Redesigning a minibinder against a Microbacterium DUF3885 protein

Our target was a DUF3885 domain-containing protein from Microbacterium. The site lay across several of its strands and the neighboring loops, with a helix at one edge, and it mixed exposed hydrophobic side chains with many charged ones.

The target sequence was: MKEMATTDRFAGGFDAPSADDDLATLTARWQALWARSEPTADGLRRAYPDRWVRFHTFPDGRRLADSSQDRWEVRRRQREVLTQIAGRSSTLVAIAEDWDERDGAAGWSAEALPCRRAWRKGRSGDIEGMAIPSFFWVDSSLGLQRRELLLDLAAAGTAHLLIAPPDLSALYAPYDGGIDTFMLEPSRRKAVREHFKGWLSARPDGL

The binder, a 70-residue protein with two helices joined by a loop, started as: DKEREKKQKKALKDMKKLARKVRKLAKENDVEIDGSTKENTPEAKRKRKLRRGFRKALHPGYHALLRALN

The two are predicted to dock like this:
């Protein structure tokens, strides 16, 4: 929808209720389908392990590609999995996790998602599992060029986000070593897992 | 291989030490990581700035390696 005085003017409203638009719909869908978790990959994996599948973007769980060949393979795997998760949806939603609540403030998502809107305040865990505040921003009209930028940032370890079709039937969480996926329907999870089984972890815990 | 696992274990140990130092420093400065301060006094503004820095230092988005260990 159109912005008001500035592109991100009302993103300063983490304390303001989300009114009557796409964010209210997103909130209702999240509550219906994913309520046990914050919108983070780590939280979702712990709350919904039966909906979760992790795919690696490079063998052996390697992180951060350093060659053109590695970067091409990471991008290829990211795109192929995203295609399956997006299904028939022409429009995707990005839900960005950031450490700063201020609109226009420093944070990876301010520049990467200039049309983002403040959605909800939540929590993440630090390296020791201790809670820290997190701030979730939404861009509900993710274009193709923006998708490529976000995938590159995730592979670089910079971006922390979910990408999803608007109905939240599946969630896609890319990171520097792979992709966490979450699917509502068990048969869909099984099919996608089988389709990309060569990219699964060799670990018993799937990480 | 084993060399890669050893580097990852050391990185994890180092990041845990950093997180403990950051939280200790926050406590020493009377800054609650989970807190909120809306006053406009100079001291309140200074504490908000410190809190944002501490949150950034602890946040998984700043420490990409932390996600690799989950």
């Amino acid at each position: 929808m159109k912005e008001m005085a500035t592109t991100d003017r009302f993103a300063g409203g983490f304390d303001a209720p989300s009114a009557d638009d796409d964010l209210a719909t997103l909130t209702a869908r999240w509550q219906a389908l994913w309520a046990r978790s914050e919108p983070t990959a780590d939280g979702l994996r712990r709350a919904y392990p039966d909906r979760w599948v992790r795919f690696h973007t490079f063998p052996d769980g390697r992180r951060l590609a350093d060659s053109s060949q590695d970067r091409w393979e990471v991008r290829r795997r990211q795109r192929e999995v995203l295609t399956q998760i997006a299904g028939r949806s022409s429009t995707l939603v990005a839900i960005a996790e950031d450490w700063d609540e201020r609109d226009g403030a420093a944070g990876w998502s301010a520049e990467a998602l200039p049309c983002r809107r403040a959605w909800r305040k939540g929590r993440s865990g630090d390296i020791e599992g201790m809670a820290i505040p997190s701030f979730f921003w939404v861009d509900s009209s993710l274009g193709l060029q923006r998708r490529e930028l976000l995938l590159d940032l995730a592979a670089a370890g910079t971006a922390h986000l979910l990408i999803a079709p608007p109905d939240l039937s599946a969630l896609y969480a890319p990171y520097d070593g792979g992709i966490d996926t979450f699917m509502l329907e068990p048969s869909r999870r099984k099919a996608v897992r089988e389709h990309f089984k060569g990219w699964l972890s060799a670990r018993p815990d799937g990480l | 291989d084993k060399e890669r696992e050893k580097k990852q274990k050391k990185a994890l140990k180092d990041m845990k030490k950093l997180a403990r130092k950051v939280r200790k420093l926050a406590k020493e400065n009377d800054v609650e990581i989970d807190g909120s301060t809306k006053e406009n006094t100079p001291e309140a503004k200074r504490k908000r700035k410190l809190r944002r820095g501490f949150r950034k230092a602890l946040h998984p988005g700043y420490h990409a390696l932390l996600r690799a260990l989950n």

All the structures and binding effects here were computed, and none was tested by experiment.

We began in the binder's first helix with R20N. The arginine had rested against target E128 and formed a salt bridge with it. The replacement was predicted to strengthen binding greatly, and it was carried forward. The asparagine made no lasting contact, but the binder shifted: its K16 now paired with target E128 and its I33 reached target P133, while its R23 lost a salt bridge to target D126. The benefit probably came from this new seating as a whole.

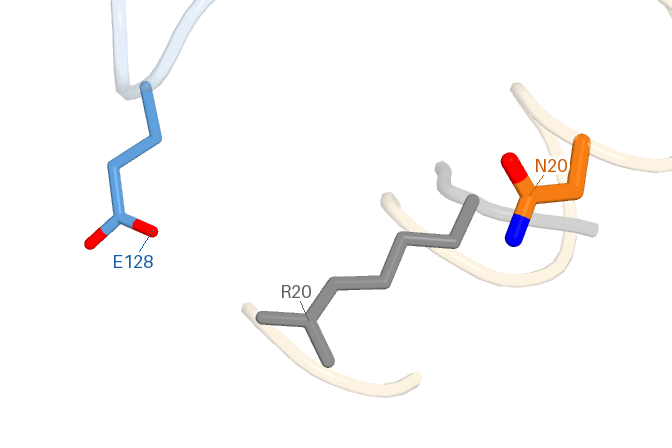
R20N is shown beside target E128, with the old side chain in gray, the new one in orange and the target in blue. Only one of the repeated predictions is pictured each time, with dashes for its possible hydrogen bonds; the discussion ignores those that don't recur across predictions.

On that background came H59F, in the second helix, where the histidine had touched target D98, W99 and I132. This was predicted to improve binding, and it became the best design so far. The phenylalanine lay against target E97, D98, W99 and H160, and nearby binder H63 gained hydrogen bonds to E97 and H160. A larger, less polar ring may have suited the surface beside the tryptophan and helped position H63.

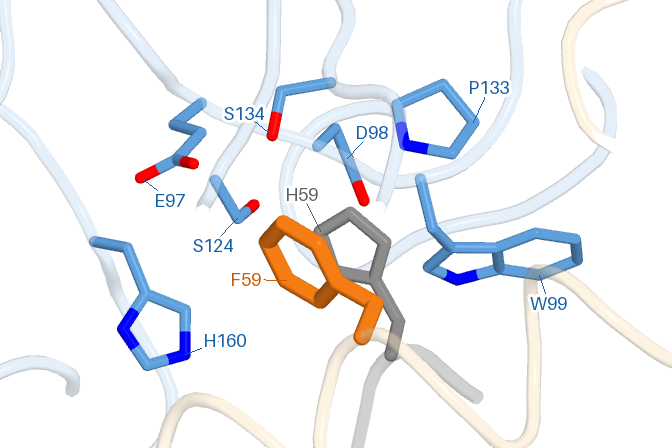
H59F is shown among target residues including E97, D98, W99 and H160.

The next design carried E39Q, at a loop glutamate with no persistent target contact. Predicted binding stayed about the same, so the replacement was not kept. Glutamine did not engage the target either, and although some first-helix contacts rearranged, the charge at this position seemed to matter little.

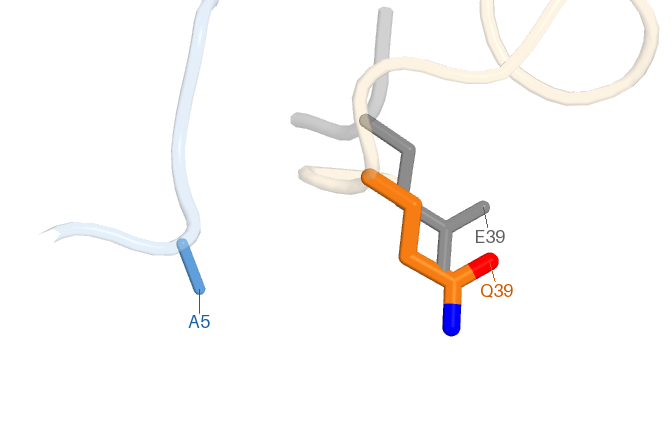
E39Q is shown with target A5.

Back in the first helix, R23Y replaced an arginine that had hydrogen-bonded to the backbone of target I127 and E128 and leaned on E128 and M130. Compared with the best design so far, it was predicted to weaken binding severely. The tyrosine only grazed target R123 and A131, and the binder moved. A rigid ring probably could not reach the backbone as a long, flexible hydrogen-bond donor could.

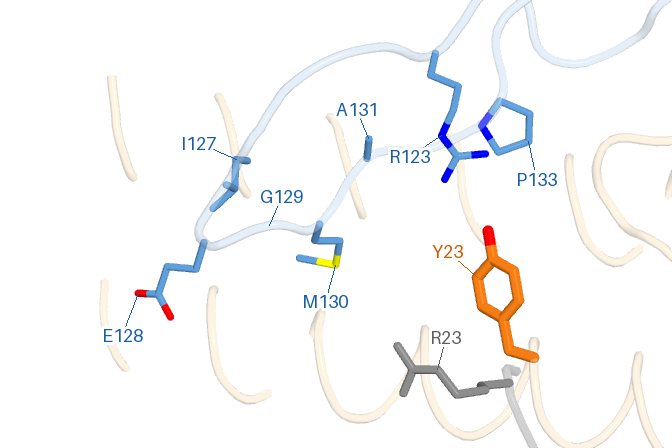
R23Y is shown with target residues including R123, I127, E128, M130 and A131.

K38E reversed a charge in the binder's loop, where the lysine had just brushed target D15. It left predicted binding essentially unchanged and was set aside. The glutamate found no regular partner, which suggested that the passing contact with D15 had been worth little.

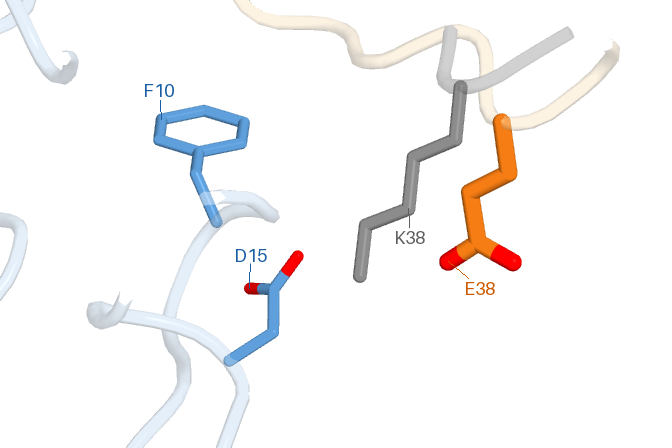
K38E is shown near target F10 and D15.

Then came M15Y, at a first-helix methionine that had rested on target I127. The prediction was about level with the best design so far, and methionine stayed. Tyrosine still touched I127, while contacts elsewhere were both gained and lost. Its ring apparently offered an adequate substitute for the methionine's hydrophobic surface.

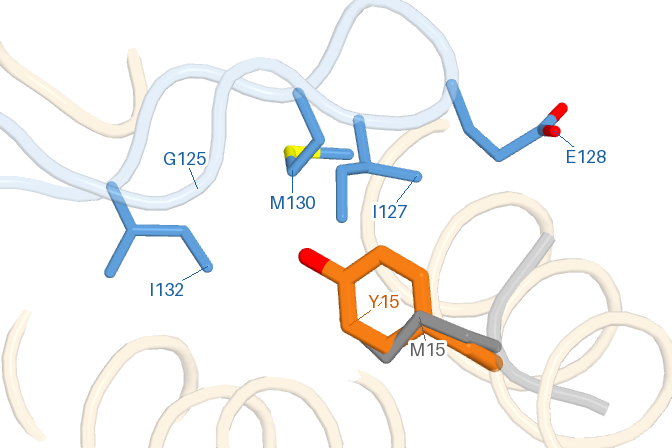
M15Y is shown with target G125, I127, E128, M130 and I132.

T37S removed a methyl group from a loop threonine that had made no sustained contact with the target. No appreciable change in binding was predicted, and the replacement was dropped. Serine also stayed off the target, so the methyl group was presumably dispensable.

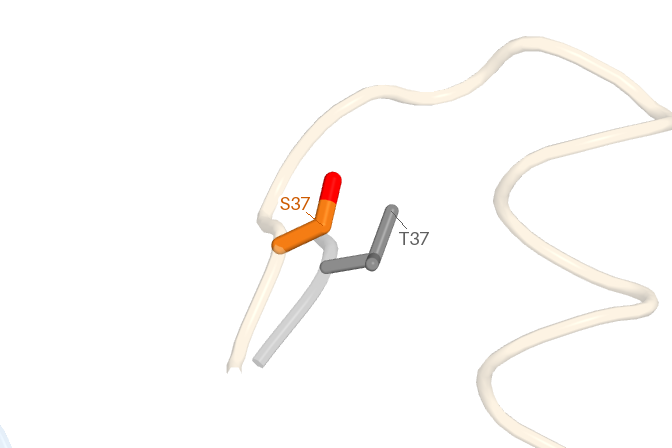
T37S is shown with no target residue close enough to draw.

With M15I we returned to the binder methionine lying against target I127. This design was predicted to impair binding. Isoleucine kept that contact, but binder R23 no longer lay against target E128 and M130, and binder R48 came near the like charge of target R102. Isoleucine branches close to the backbone, unlike methionine or tyrosine, and that shape may have disturbed how the helix sat.

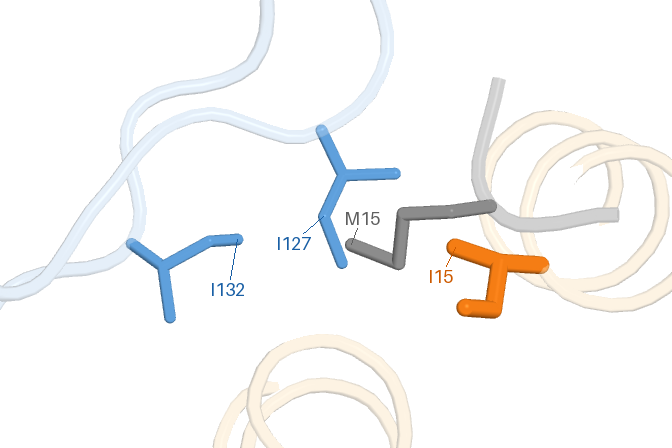
M15I is shown beside target I127 and I132.

M15E put an acid in place of the same methionine, opposite target I127. It was predicted to weaken binding sharply. The binder could not be placed reliably, so there were no new contacts to read. A likely difficulty was the cost of taking a charged group out of water and setting it against a hydrophobic side chain.

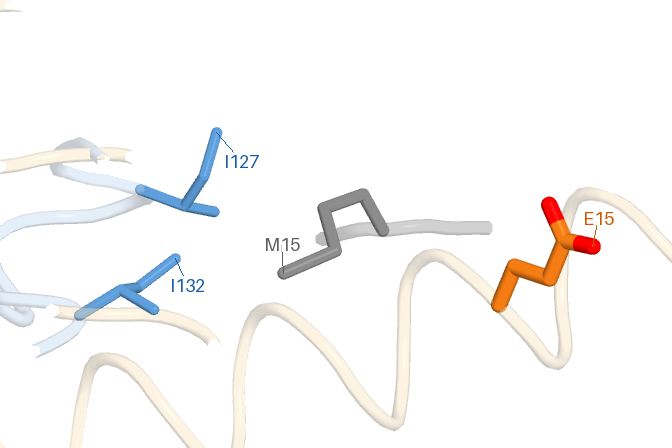
M15E is overlaid on the earlier design's pose, with target I127 and I132.

In the second helix, Y62N replaced a tyrosine that had covered target S124, G125, I127 and I132. Predicted binding was far weaker, and no trustworthy arrangement of the complex emerged. Asparagine was probably too small and polar to cover the surface that the ring had occupied.

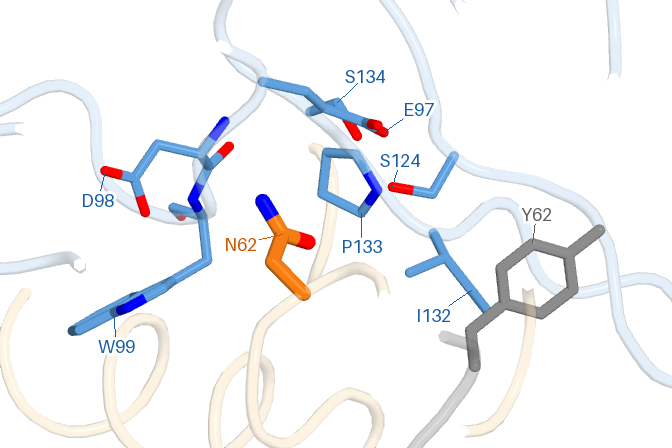
Y62N is overlaid on the earlier design's pose, with target residues including W99, S124 and I132.

E39N revisited the loop glutamate that had no regular partner on the target. The replacement was predicted to impair binding greatly. Asparagine had no partner either. Elsewhere, binder M15 and A19 lost touch with target I127, but they had also done so with the harmless E39Q, so the contacts did not explain the result. The shorter side chain might have favored a different loop shape.

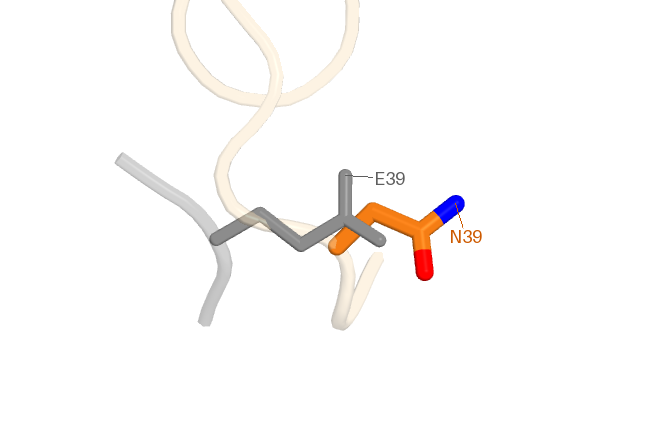
E39N is shown without target residues, none being near enough to draw.

Also in the loop, I33R replaced an isoleucine that had sat against target P133. A large loss of binding was predicted, and the binder's position became uncertain. Isoleucine against proline made a compact nonpolar contact, which a long, charged arginine probably could not reproduce.

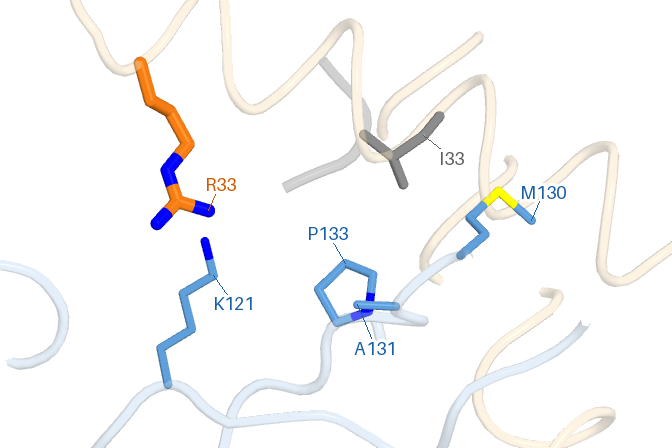
I33R is overlaid on the earlier design's pose, with target K121, M130, A131 and P133.

Y62W exchanged one aromatic residue for another, where the binder's tyrosine had spanned target S124, G125, I127 and I132. It was predicted to weaken binding substantially. Yet tryptophan touched the same residues and added a hydrogen bond to the backbone of S124. Farther away, binder R52 parted from target R102, and binder N70 lost its backbone hydrogen bond to target R63. The local contacts gave no clear explanation. Taken with Y62N, the result suggested a space that suited tyrosine's particular size and shape.

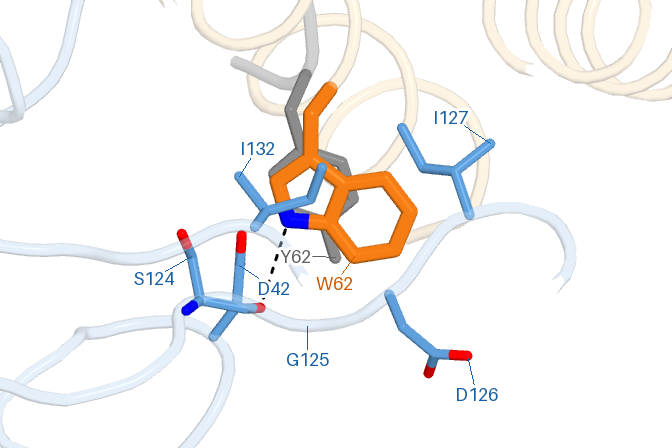
Y62W is shown with target D42, S124, G125, D126, I127 and I132.

One helical turn away, L58F replaced a leucine nestled against target M130 and I132. This design was predicted to impair binding severely, and it yielded no dependable placement on the target. Both side chains were hydrophobic, so the likelier problem was that the broad, rigid ring did not fit where leucine had.

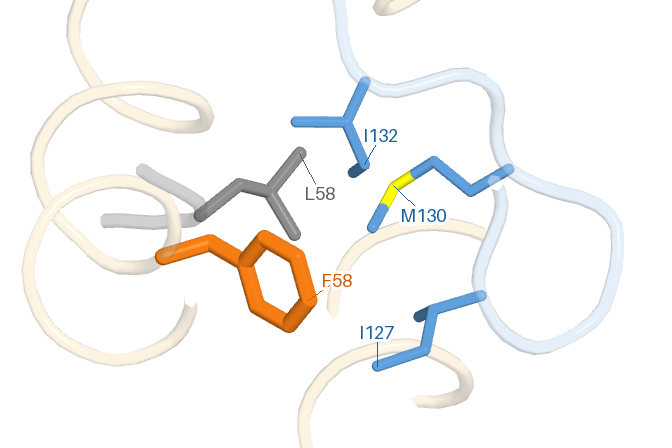
L58F is overlaid on the earlier design's pose, with target I127, M130 and I132.

R23K took us back to the binder arginine that had bonded to the backbone of target I127 and E128 and lain along E128 and M130. Lysine was predicted to strengthen binding, and this became the best design so far. It kept the hydrogen bond to the E128 backbone and the contact with M130. Elsewhere, binder N70 gained a hydrogen bond to target D42, though other contacts were lost, including the bond from binder H63 to target H160. Unlike tyrosine, lysine preserved a flexible, positively charged donor, and its smaller tip may have fitted more easily than arginine's.

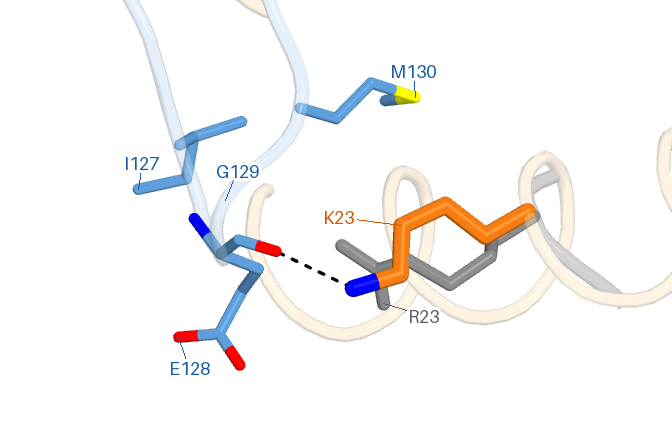
R23K is shown with target I127, E128, G129 and M130.

From that design came L66F, near the end of the second helix, where the leucine had touched target D42. The replacement was predicted to weaken binding and was not kept. Phenylalanine still touched D42, but the hydrogen bond from binder N70 to that aspartate disappeared. The bulkier ring may have crowded this polar contact.

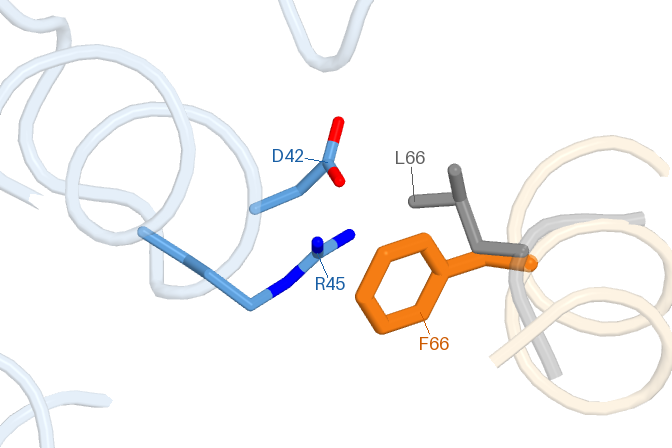
L66F is shown beside target D42 and R45.

The best design overall therefore carried R20N, H59F and R23K. It was predicted to bind far more strongly than the starting design, and its interface was modeled with confidence.

Its sequence was: DKEREKKQKKALKDMKKLANKVKKLAKENDVEIDGSTKENTPEAKRKRKLRRGFRKALFPGYHALLRALN

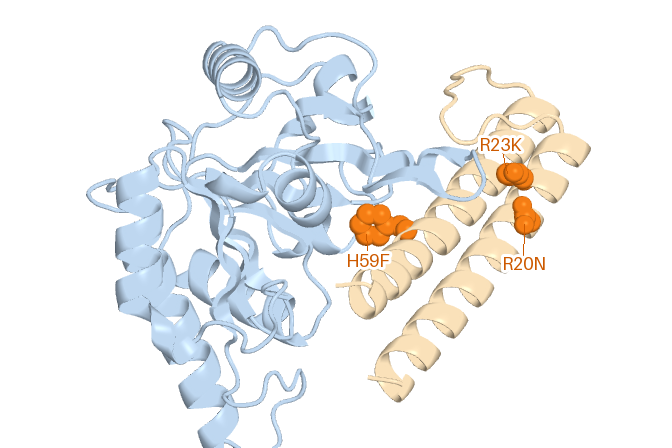
The whole final complex is shown with the target in pale blue, the binder in pale orange and the side chains changed by R20N, H59F and R23K as orange spheres.

So what did this target want from a binder? Along the binder's first helix, the predictions favored methionine or tyrosine at position 15 against target I127, and disfavored isoleucine and especially glutamate. They preferred asparagine to arginine at position 20, with binder K16 supplying the salt bridge to target E128. Position 23 did best with a flexible donor that reached the target's backbone, lysine ahead of arginine and tyrosine far behind.

Along the second helix, the predictions favored closely fitted hydrophobic and aromatic side chains: leucine at 58 against target M130 and I132, phenylalanine at 59 beside target W99 and H160, and tyrosine at 62 over target S124, G125 and I132. Leucine was preferred at 66, beside target D42. Polar contacts bordered these, from binder H63 to target E97 and from binder N70 to target D42 and R45, although those positions were never varied.

In the binder's loop, the predictions favored keeping the nonpolar I33 against target P133. They tolerated serine at 37, glutamate at 38 and glutamine at 39, but asparagine at 39 was costly even without touching the target. Above all, they argued against putting a charge into the hydrophobic contacts at 15 and 33, shrinking the side chain at 62, or adding bulk at 58, 62 and 66.